Substitutions in a nanobody against an Empedobacter lipocalin-like protein

The target, a lipocalin-like domain-containing protein from Empedobacter: MVLGSFVVTNAQTESETLNWLQENKPTLDHVNCQAYNLYGDYFEITDDYVKLYNDEKQYCKIYWKDVTKVTTEDNFFYLISNKKVDDKNVQLKMLITNTPARESFVNALRHMVDLKTTIAKSKLF

The starting nanobody: QVQLQESGGGLVQAGGSLRLSCAASGSIVEDNSVTWYRQAPGKQREWVATMISHGITDYASSVEGRFTLSRDNAKNTVYLQMNSLKPEDTAVYYCNLKRGGKRYWGQGTQVTVSS

Modelled complex:
């Protein structure tokens, strides 16, 4: 299925990347926040942060500016922040079992992180 | 509608083991995920472990290495093997099934770990 594909190009804006991520959240099979042991029912993606939360008012929020890396391991992928709780990085552990969907989601996350870093640098001038 | 039935709870000494079962009236081995939660009196519900639709498992750090998910496709049942139990594992354990974007809950089974 091609409609969920994300192909990284220099032409894709922050808005376009954000919209793609929001539209493709339903492809996530599993999300938890490590360091807090939080399994989330709801996943919010904004231009400032991602937030995993549940009906118990528990949440895990990661600001894009704090993201250091997006990594993969088998069907899992991780959005890793520089914030720590009990000497462990606050990070989201995500699962998409469909390989093309997973690769597209990872590409979109990496692109969003890159855009946030590039935009922050340009505003210093 | 899907009905879930937990079983296998009880009273056990610290260091002991229990195996919880989550049986569904419909199939739980296709595109469904099965999650165990627990709740002690006066505390918020806590995520314990999840078995995702393809048999992939994930655990809360507080139970990783001590608890193990498995399933029996013939019995349409997911198991939570709980080893090296501690008093802080005392709670009502709930099974949750996610199917087609909906969640179904069982009534819970009490686990009590005495010191």
């Amino acid at each position: 299925m091609v409609l969920g594909s994300f192909v990284v190009t220099n032409a894709q804006t922050e808005s376009e990347t954000l919209n793609w991520l929001q539209e493709n959240k339903p492809t996530l099979d599993h999300v938890n926040c490590q360091a807090y042991n939080l399994y989330g029912d709801y996943f919010e993606i904004t231009d400032d942060y991602v937030k995993l939360y549940n009906d118990e008012k528990q949440y895990c929020k990661i600001y894009w500016k704090d993201v250091t890396k997006v990594t993969t391991e088998d069907n899992f992928f991780y959005l890793i922040s520089n914030k720590k709780v009990d000497d462990k990085n606050v990070q989201l552990k995500m699962l998409i079992t469909n390989t093309p969907a997973r690769e597209s989601f990872v590409n979109a996350l990496r692109h969003m992180v890159d855009l946030k870093t590039t935009i922050a640098k340009s505003k210093l001038f | 509608q899907v009905q879930l039935q937990e079983s296998g709870g009880g009273l056990v000494q610290a260091g002991g083991s229990l195996r919880l079962s989550c049986a569904a009236s419909g199939s739980i081995v296709e595109d469904n995920s099965v999650t165990w939660y627990r709740q002690a009196p006066g505390k918020q519900r806590e995520w314990v472990a999840t078995m995702i639709s393809h048999g992939i498992t994930d655990y809360a750090s507080s139970v990783e290495g001590r608890f193990t998910l498995s399933r029996d496709n013939a019995k349409n049942t997911v198991y939570l093997q709980m080893n090296s139990l501690k008093p802080e594992d005392t709670a009502v354990y709930y099974c949750n099934l996610k199917r087609g974007g909906k969640r179904y809950w069982g009534q819970g089974t009490q686990v009590t770990v005495s010191s």

The site lies mostly on target strands, where His30, Asn32, Asn37 and Tyr39 meet the nanobody's framework Trp47, and Phe76, Lys93 and Leu95 face CDR2. Target Asp41, Glu56 and Gln58 supply further polar contacts. Numbering runs sequentially along each chain, with no antibody scheme. All structures here are computed, so every effect on binding is a prediction, not a measurement.

The first mutant is p.Ile52Tyr/p.His54Tyr/p.Asp58Met, all in CDR2. Ile52 rests against target His30 and Leu95, His54 has no lasting partner, and Asp58 hydrogen-bonds to target His30 and Asn32 and pairs with Lys93. It scores far below the start. No reliable bound arrangement emerges, so the cause is unclear.

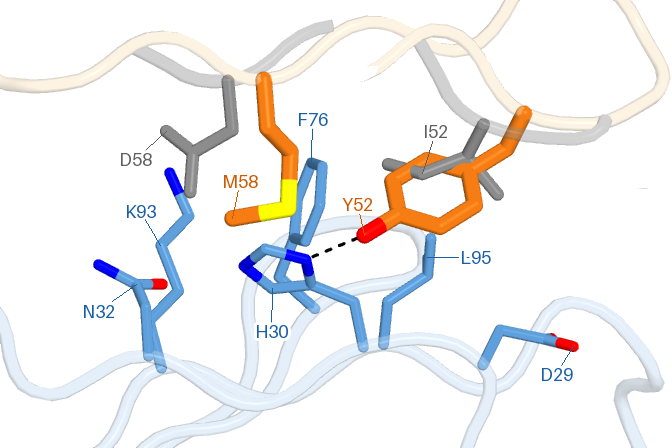
The p.Asp58Met and p.Ile52Tyr substitutions near target His30, Lys93 and Leu95, with old side chains gray, new ones orange and target residues blue. Dashes in these pictures mark polar contacts in a single prediction; the text follows the consensus of the predictions, so the two can differ.

In CDR1, p.Thr35Tyr replaces a threonine that only grazes target Tyr39. The score hardly moves. Tyr35 leans on Tyr39 and hydrogen-bonds to it, and binder Lys98 gains a salt bridge to target Asp41, but binder Ser61 loses its backbone bond to target Asn37, perhaps offsetting the gains.

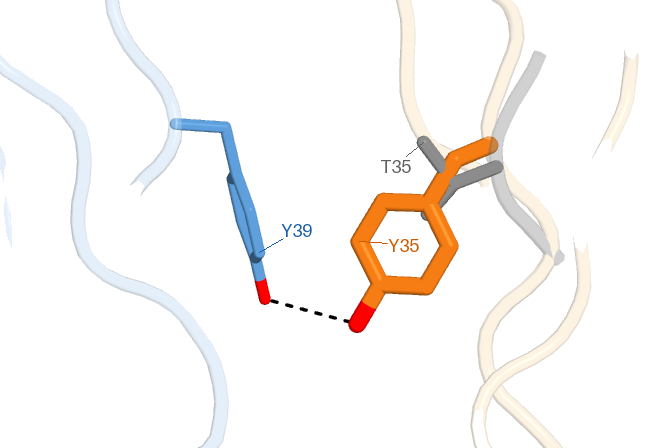
The p.Thr35Tyr substitution beside target Tyr39.

With p.Arg103Gly, CDR3 gives up the arginine that forms a salt bridge with target Asp41. This mutant scores level with the start. Gly103 makes no steady contact, but binder Lys98 picks up Asp41 and may compensate.

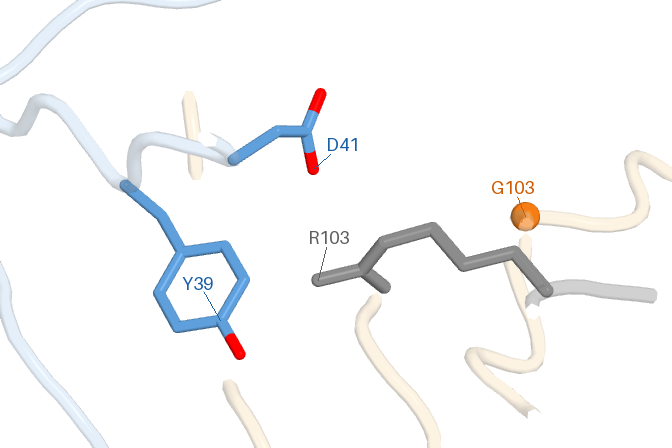
The p.Arg103Gly substitution near target Tyr39 and Asp41.

The same Asp41 partner is replaced in p.Arg103Ile, and the score is essentially unchanged. Ile103 finds nothing to hold and Lys98 again steps in, suggesting that either binder position can supply the positive charge.

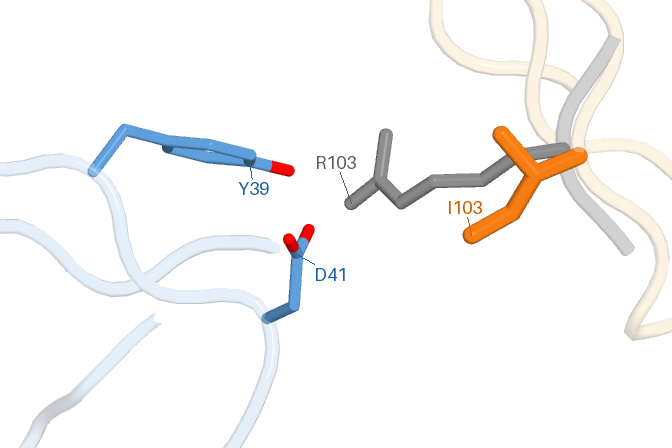
The p.Arg103Ile substitution near target Tyr39 and Asp41.

Next, p.Ile52Leu/p.Ser53Arg/p.His54Gly changes the isoleucine touching target His30 and Leu95, plus two neighbors with no stable contacts. It scores about even with the start. Leu52 keeps His30 but not Leu95, while Arg53 and Gly54 stay unengaged, which may be why such different side chains are tolerated.

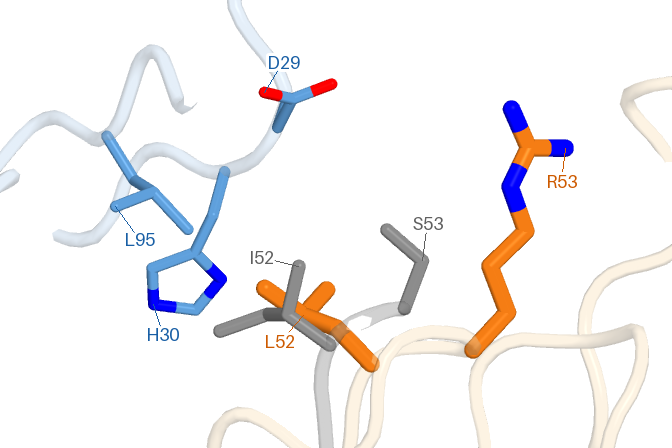
The p.Ile52Leu and p.Ser53Arg substitutions near target Asp29, His30 and Leu95.

The p.Asp58Glu mutant lengthens the acid that bonds to target His30, Asn32 and Lys93. It scores below the start. Glu58 keeps the Lys93 salt bridge and reaches Phe76, but loses the hydrogen bonds to His30 and Asn32. The longer chain probably leaves its charge less well satisfied.

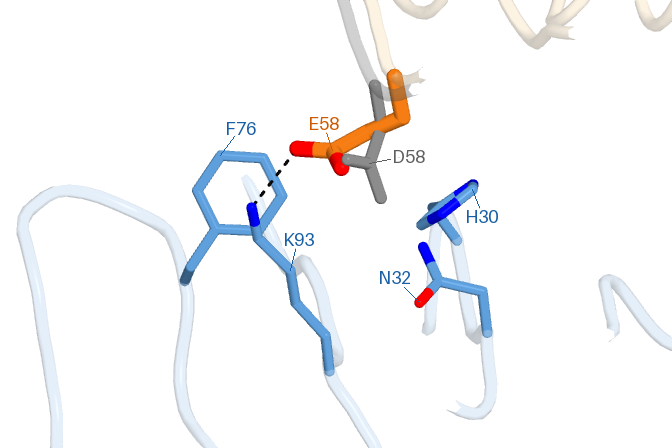
The p.Asp58Glu substitution among target His30, Asn32, Phe76 and Lys93.

In p.Ile56Phe, a ring replaces the isoleucine lying against target Phe76 and Leu95. The score stays about where it was. Phe56 retains Leu95 and exchanges Phe76 for the loop residues Asn75 and Thr97, apparently an even trade.

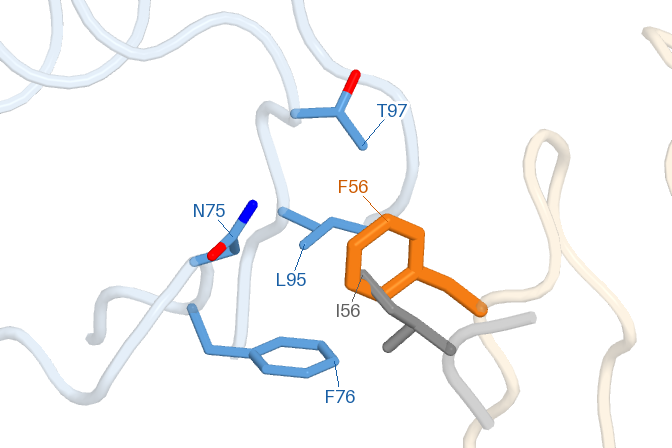
The p.Ile56Phe substitution near target Asn75, Phe76, Leu95 and Thr97.

The mutant p.Thr50Leu/p.Asp58Glu/p.Arg103His alters a threonine touching target His30, the aspartate bonded to His30, Asn32 and Lys93, and the arginine paired with Asp41. Its score falls far below the start, and its placement on the target is uncertain. Glu58 is unfavorable alone, but the other substitutions may add to the loss.

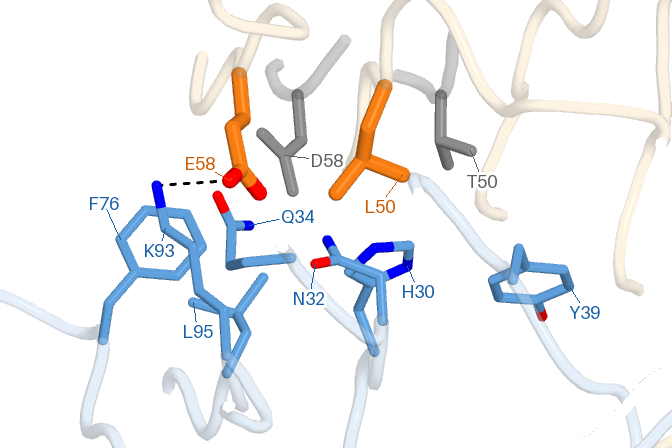
The p.Asp58Glu and p.Thr50Leu substitutions near target His30, Tyr39 and Lys93.

Back in CDR1, p.Thr35Leu revisits the threonine that brushes target Tyr39. It scores above the start and becomes the working design. Leu35 settles against Tyr39, and binder Lys98 now hydrogen-bonds to that tyrosine. A medium-sized hydrophobic side chain likely covers the ring while leaving room for the lysine.

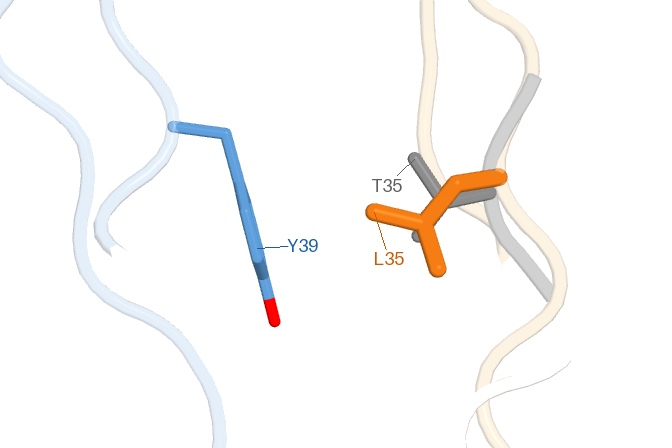
The p.Thr35Leu substitution beside target Tyr39.

On that background comes p.Leu35Phe/p.Ile52Trp/p.Ile56Leu. Leu35 contacts target Tyr39, Ile52 contacts His30 and Leu95, and Ile56 contacts Phe76 and Leu95. The mutant scores far below the working design. Both new rings keep their positions' partners, but Leu56 loses Phe76, the Lys98 bond to Tyr39 disappears, and framework bonds rearrange around target Asn37. The added bulk may shift the nanobody, though no single substitution can be blamed.

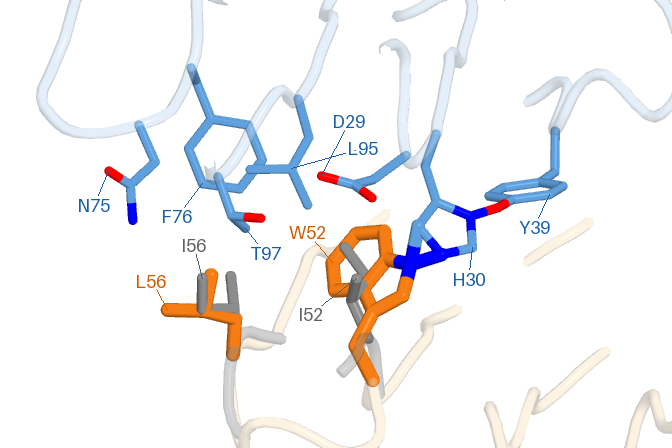
The p.Ile52Trp and p.Ile56Leu substitutions near target His30, Phe76 and Leu95.

With p.Leu35Gly, the side chain covering target Tyr39 is removed, and the score drops below the working design. Gly35 has no steady contact, and binder Gln44 and Ser61 lose hydrogen bonds to target Gln58 and Asn37 as others form nearby. Leucine's bulk seems to help seat the interface.

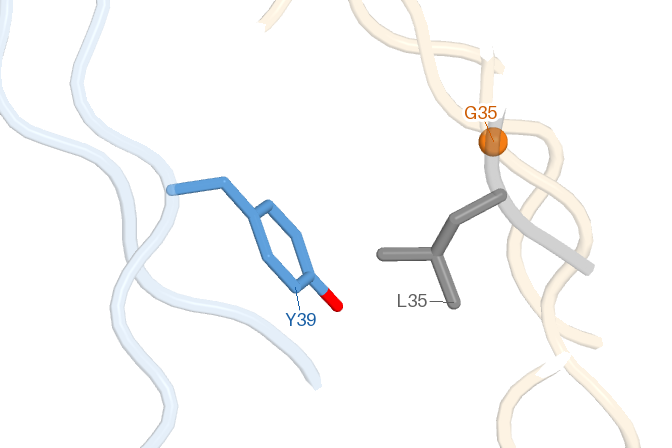
The p.Leu35Gly substitution beside target Tyr39.

The p.Leu35Asp mutant puts an acid in place of that leucine against Tyr39. It scores below the working design. Asp35 still touches the ring, but Lys98 loses its bond to it. A carboxylate is costly to shield from water, so side-chain character probably matters as well as contact.

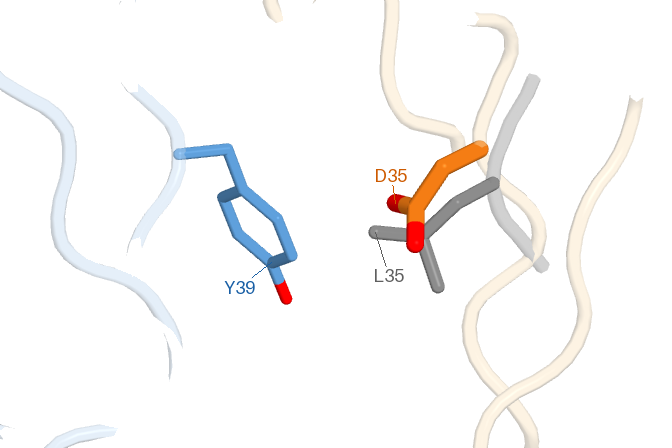
The p.Leu35Asp substitution beside target Tyr39.

In p.Thr50His/p.His54Gln/p.Arg103Lys, Thr50 has only faint contact with target His30 and Tyr39, His54 has no steady partner, and Arg103 pairs with Asp41. This mutant scores above the working design, and all three substitutions are carried forward. His50 lies against both target rings and hydrogen-bonds to His30, Gln54 touches Thr97, and Lys103 forms salt bridges with Asp41 and Asp55. Each could plausibly contribute.

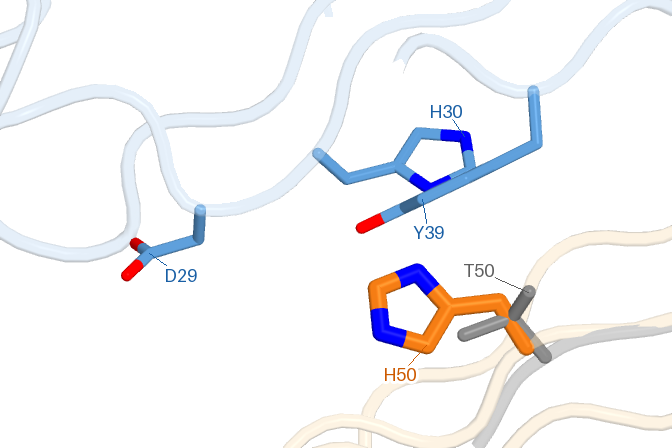
The p.Thr50His substitution near target Asp29, His30 and Tyr39.

Three aromatics arrive with p.Ile52Phe/p.Ile56Tyr/p.Lys98Tyr. Both isoleucines touch target Leu95, Ile56 also meets Phe76, and Lys98 bonds to Tyr39. The score lands far below the working design. Phe52 adds Asp29 and His30, and Tyr56 trades Phe76 for Asn75 and Thr97, while Tyr98 makes no lasting contact. Losing the lysine's bond or crowding CDR2 could each be responsible.

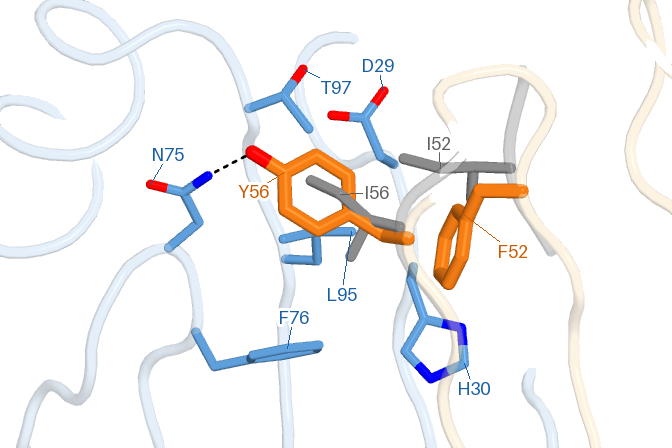
The p.Ile56Tyr and p.Ile52Phe substitutions near target His30, Asn75, Leu95 and Thr97.

The p.Asp58Ile mutant removes the acid that hydrogen-bonds to target His30 and Asn32, pairs with Lys93 and now also touches Phe76. It scores above the working design and replaces it. Ile58 gives up the polar bonds but nestles against His30, Phe76 and Lys93. Two rings and a lysine's hydrocarbon stem may suit a compact hydrophobic residue better than a charge, especially with binder His50 now bonding to His30.

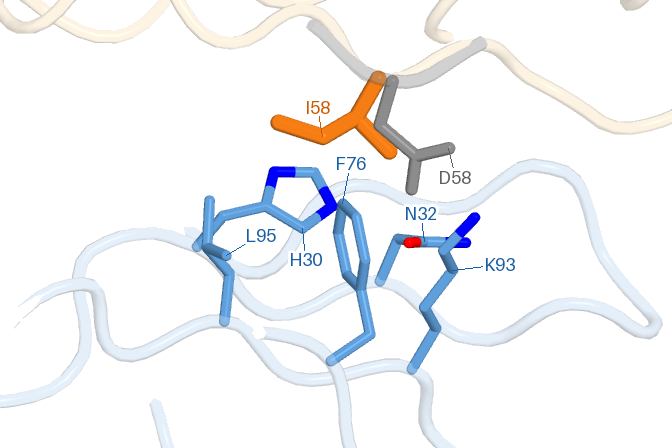
The p.Asp58Ile substitution among target His30, Asn32, Phe76 and Lys93.

Next is p.Ile52Val/p.Ile58Tyr/p.Lys98Arg. Ile52 lies against target Asp29 and Leu95, Ile58 against His30, Phe76 and Lys93, and Lys98 bonds to Tyr39. It scores far below the working design. Val52 only skims the surface, Tyr58 swaps Lys93 for Leu95, and Arg98 turns to Asp41. Looser packing and the lost Tyr39 bond are both possible causes.

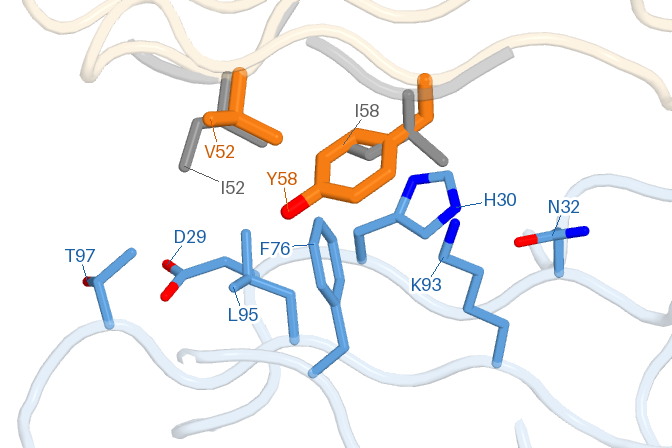
The p.Ile58Tyr and p.Ile52Val substitutions near target His30, Phe76, Lys93 and Leu95.

In p.Ile52Trp/p.Lys98Arg/p.Lys103Asn, the same Ile52 and Lys98 change along with the lysine bridging target Asp41 and Asp55. The result is a score far below the working design. Trp52 extends to Thr97, Arg98 touches Tyr39 without hydrogen-bonding to it and pairs with Asp41, and Asn103 loses both acids. Bulk at 52 or the lost polar bonds might account for the fall.

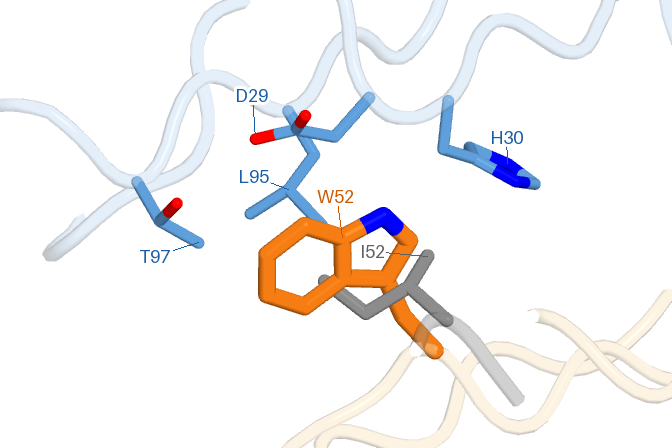
The p.Ile52Trp substitution near target Asp29, His30, Leu95 and Thr97.

With p.Lys103Arg, the partner of target Asp41 and Asp55 reverts to arginine. It scores on a par with the working design, which keeps its lysine. Arg103 pairs only with Asp41, suggesting that the Asp55 bridge adds little and that the earlier triple gain owes more to His50 or Gln54.

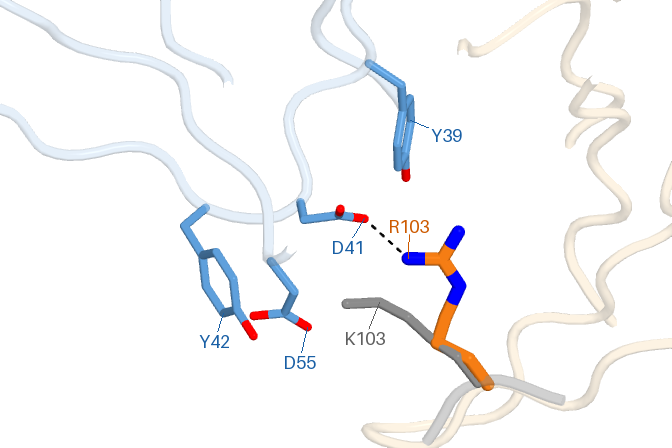
The p.Lys103Arg substitution near target Tyr39, Asp41 and Asp55.

The best design overall carries p.Thr35Leu/p.Thr50His/p.His54Gln/p.Asp58Ile/p.Arg103Lys and scores far above the start, with a confidently modeled interface.

Its sequence is: QVQLQESGGGLVQAGGSLRLSCAASGSIVEDNSVLWYRQAPGKQREWVAHMISQGITIYASSVEGRFTLSRDNAKNTVYLQMNSLKPEDTAVYYCNLKRGGKKYWGQGTQVTVSS

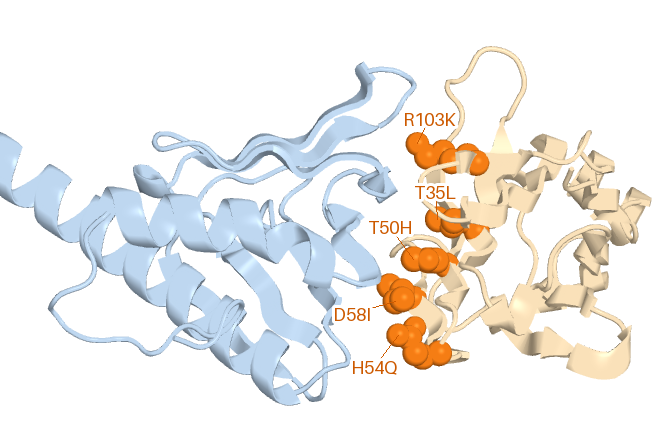
The final complex, with the target pale blue, the binder pale orange and side chains that differ from the start as orange spheres.

The predictions favor a binder that covers target His30, Tyr39, Phe76 and Leu95 with side chains of moderate size. The clearest preferences are leucine at binder position 35, against Tyr39, and isoleucine at 58, against His30, Phe76 and Lys93. His50 spans His30 and Tyr39, though its benefit is never isolated. Ile52 and Ile56 cover Leu95, and Lys98 bonds to Tyr39. The unvaried framework residues Gln44, Arg45, Trp47 and Ser61 hold the rest of the site, and either lysine or arginine serves at 103, facing Asp41.

The predictions disfavor glycine or aspartate at 35 and glutamate at 58. Every mutant with an aromatic at 52 or a replacement for Lys98 scores far below the design it comes from, although each carries other substitutions too. Larger rings at 35 and 56 bring no gain on their own, even when they add contacts.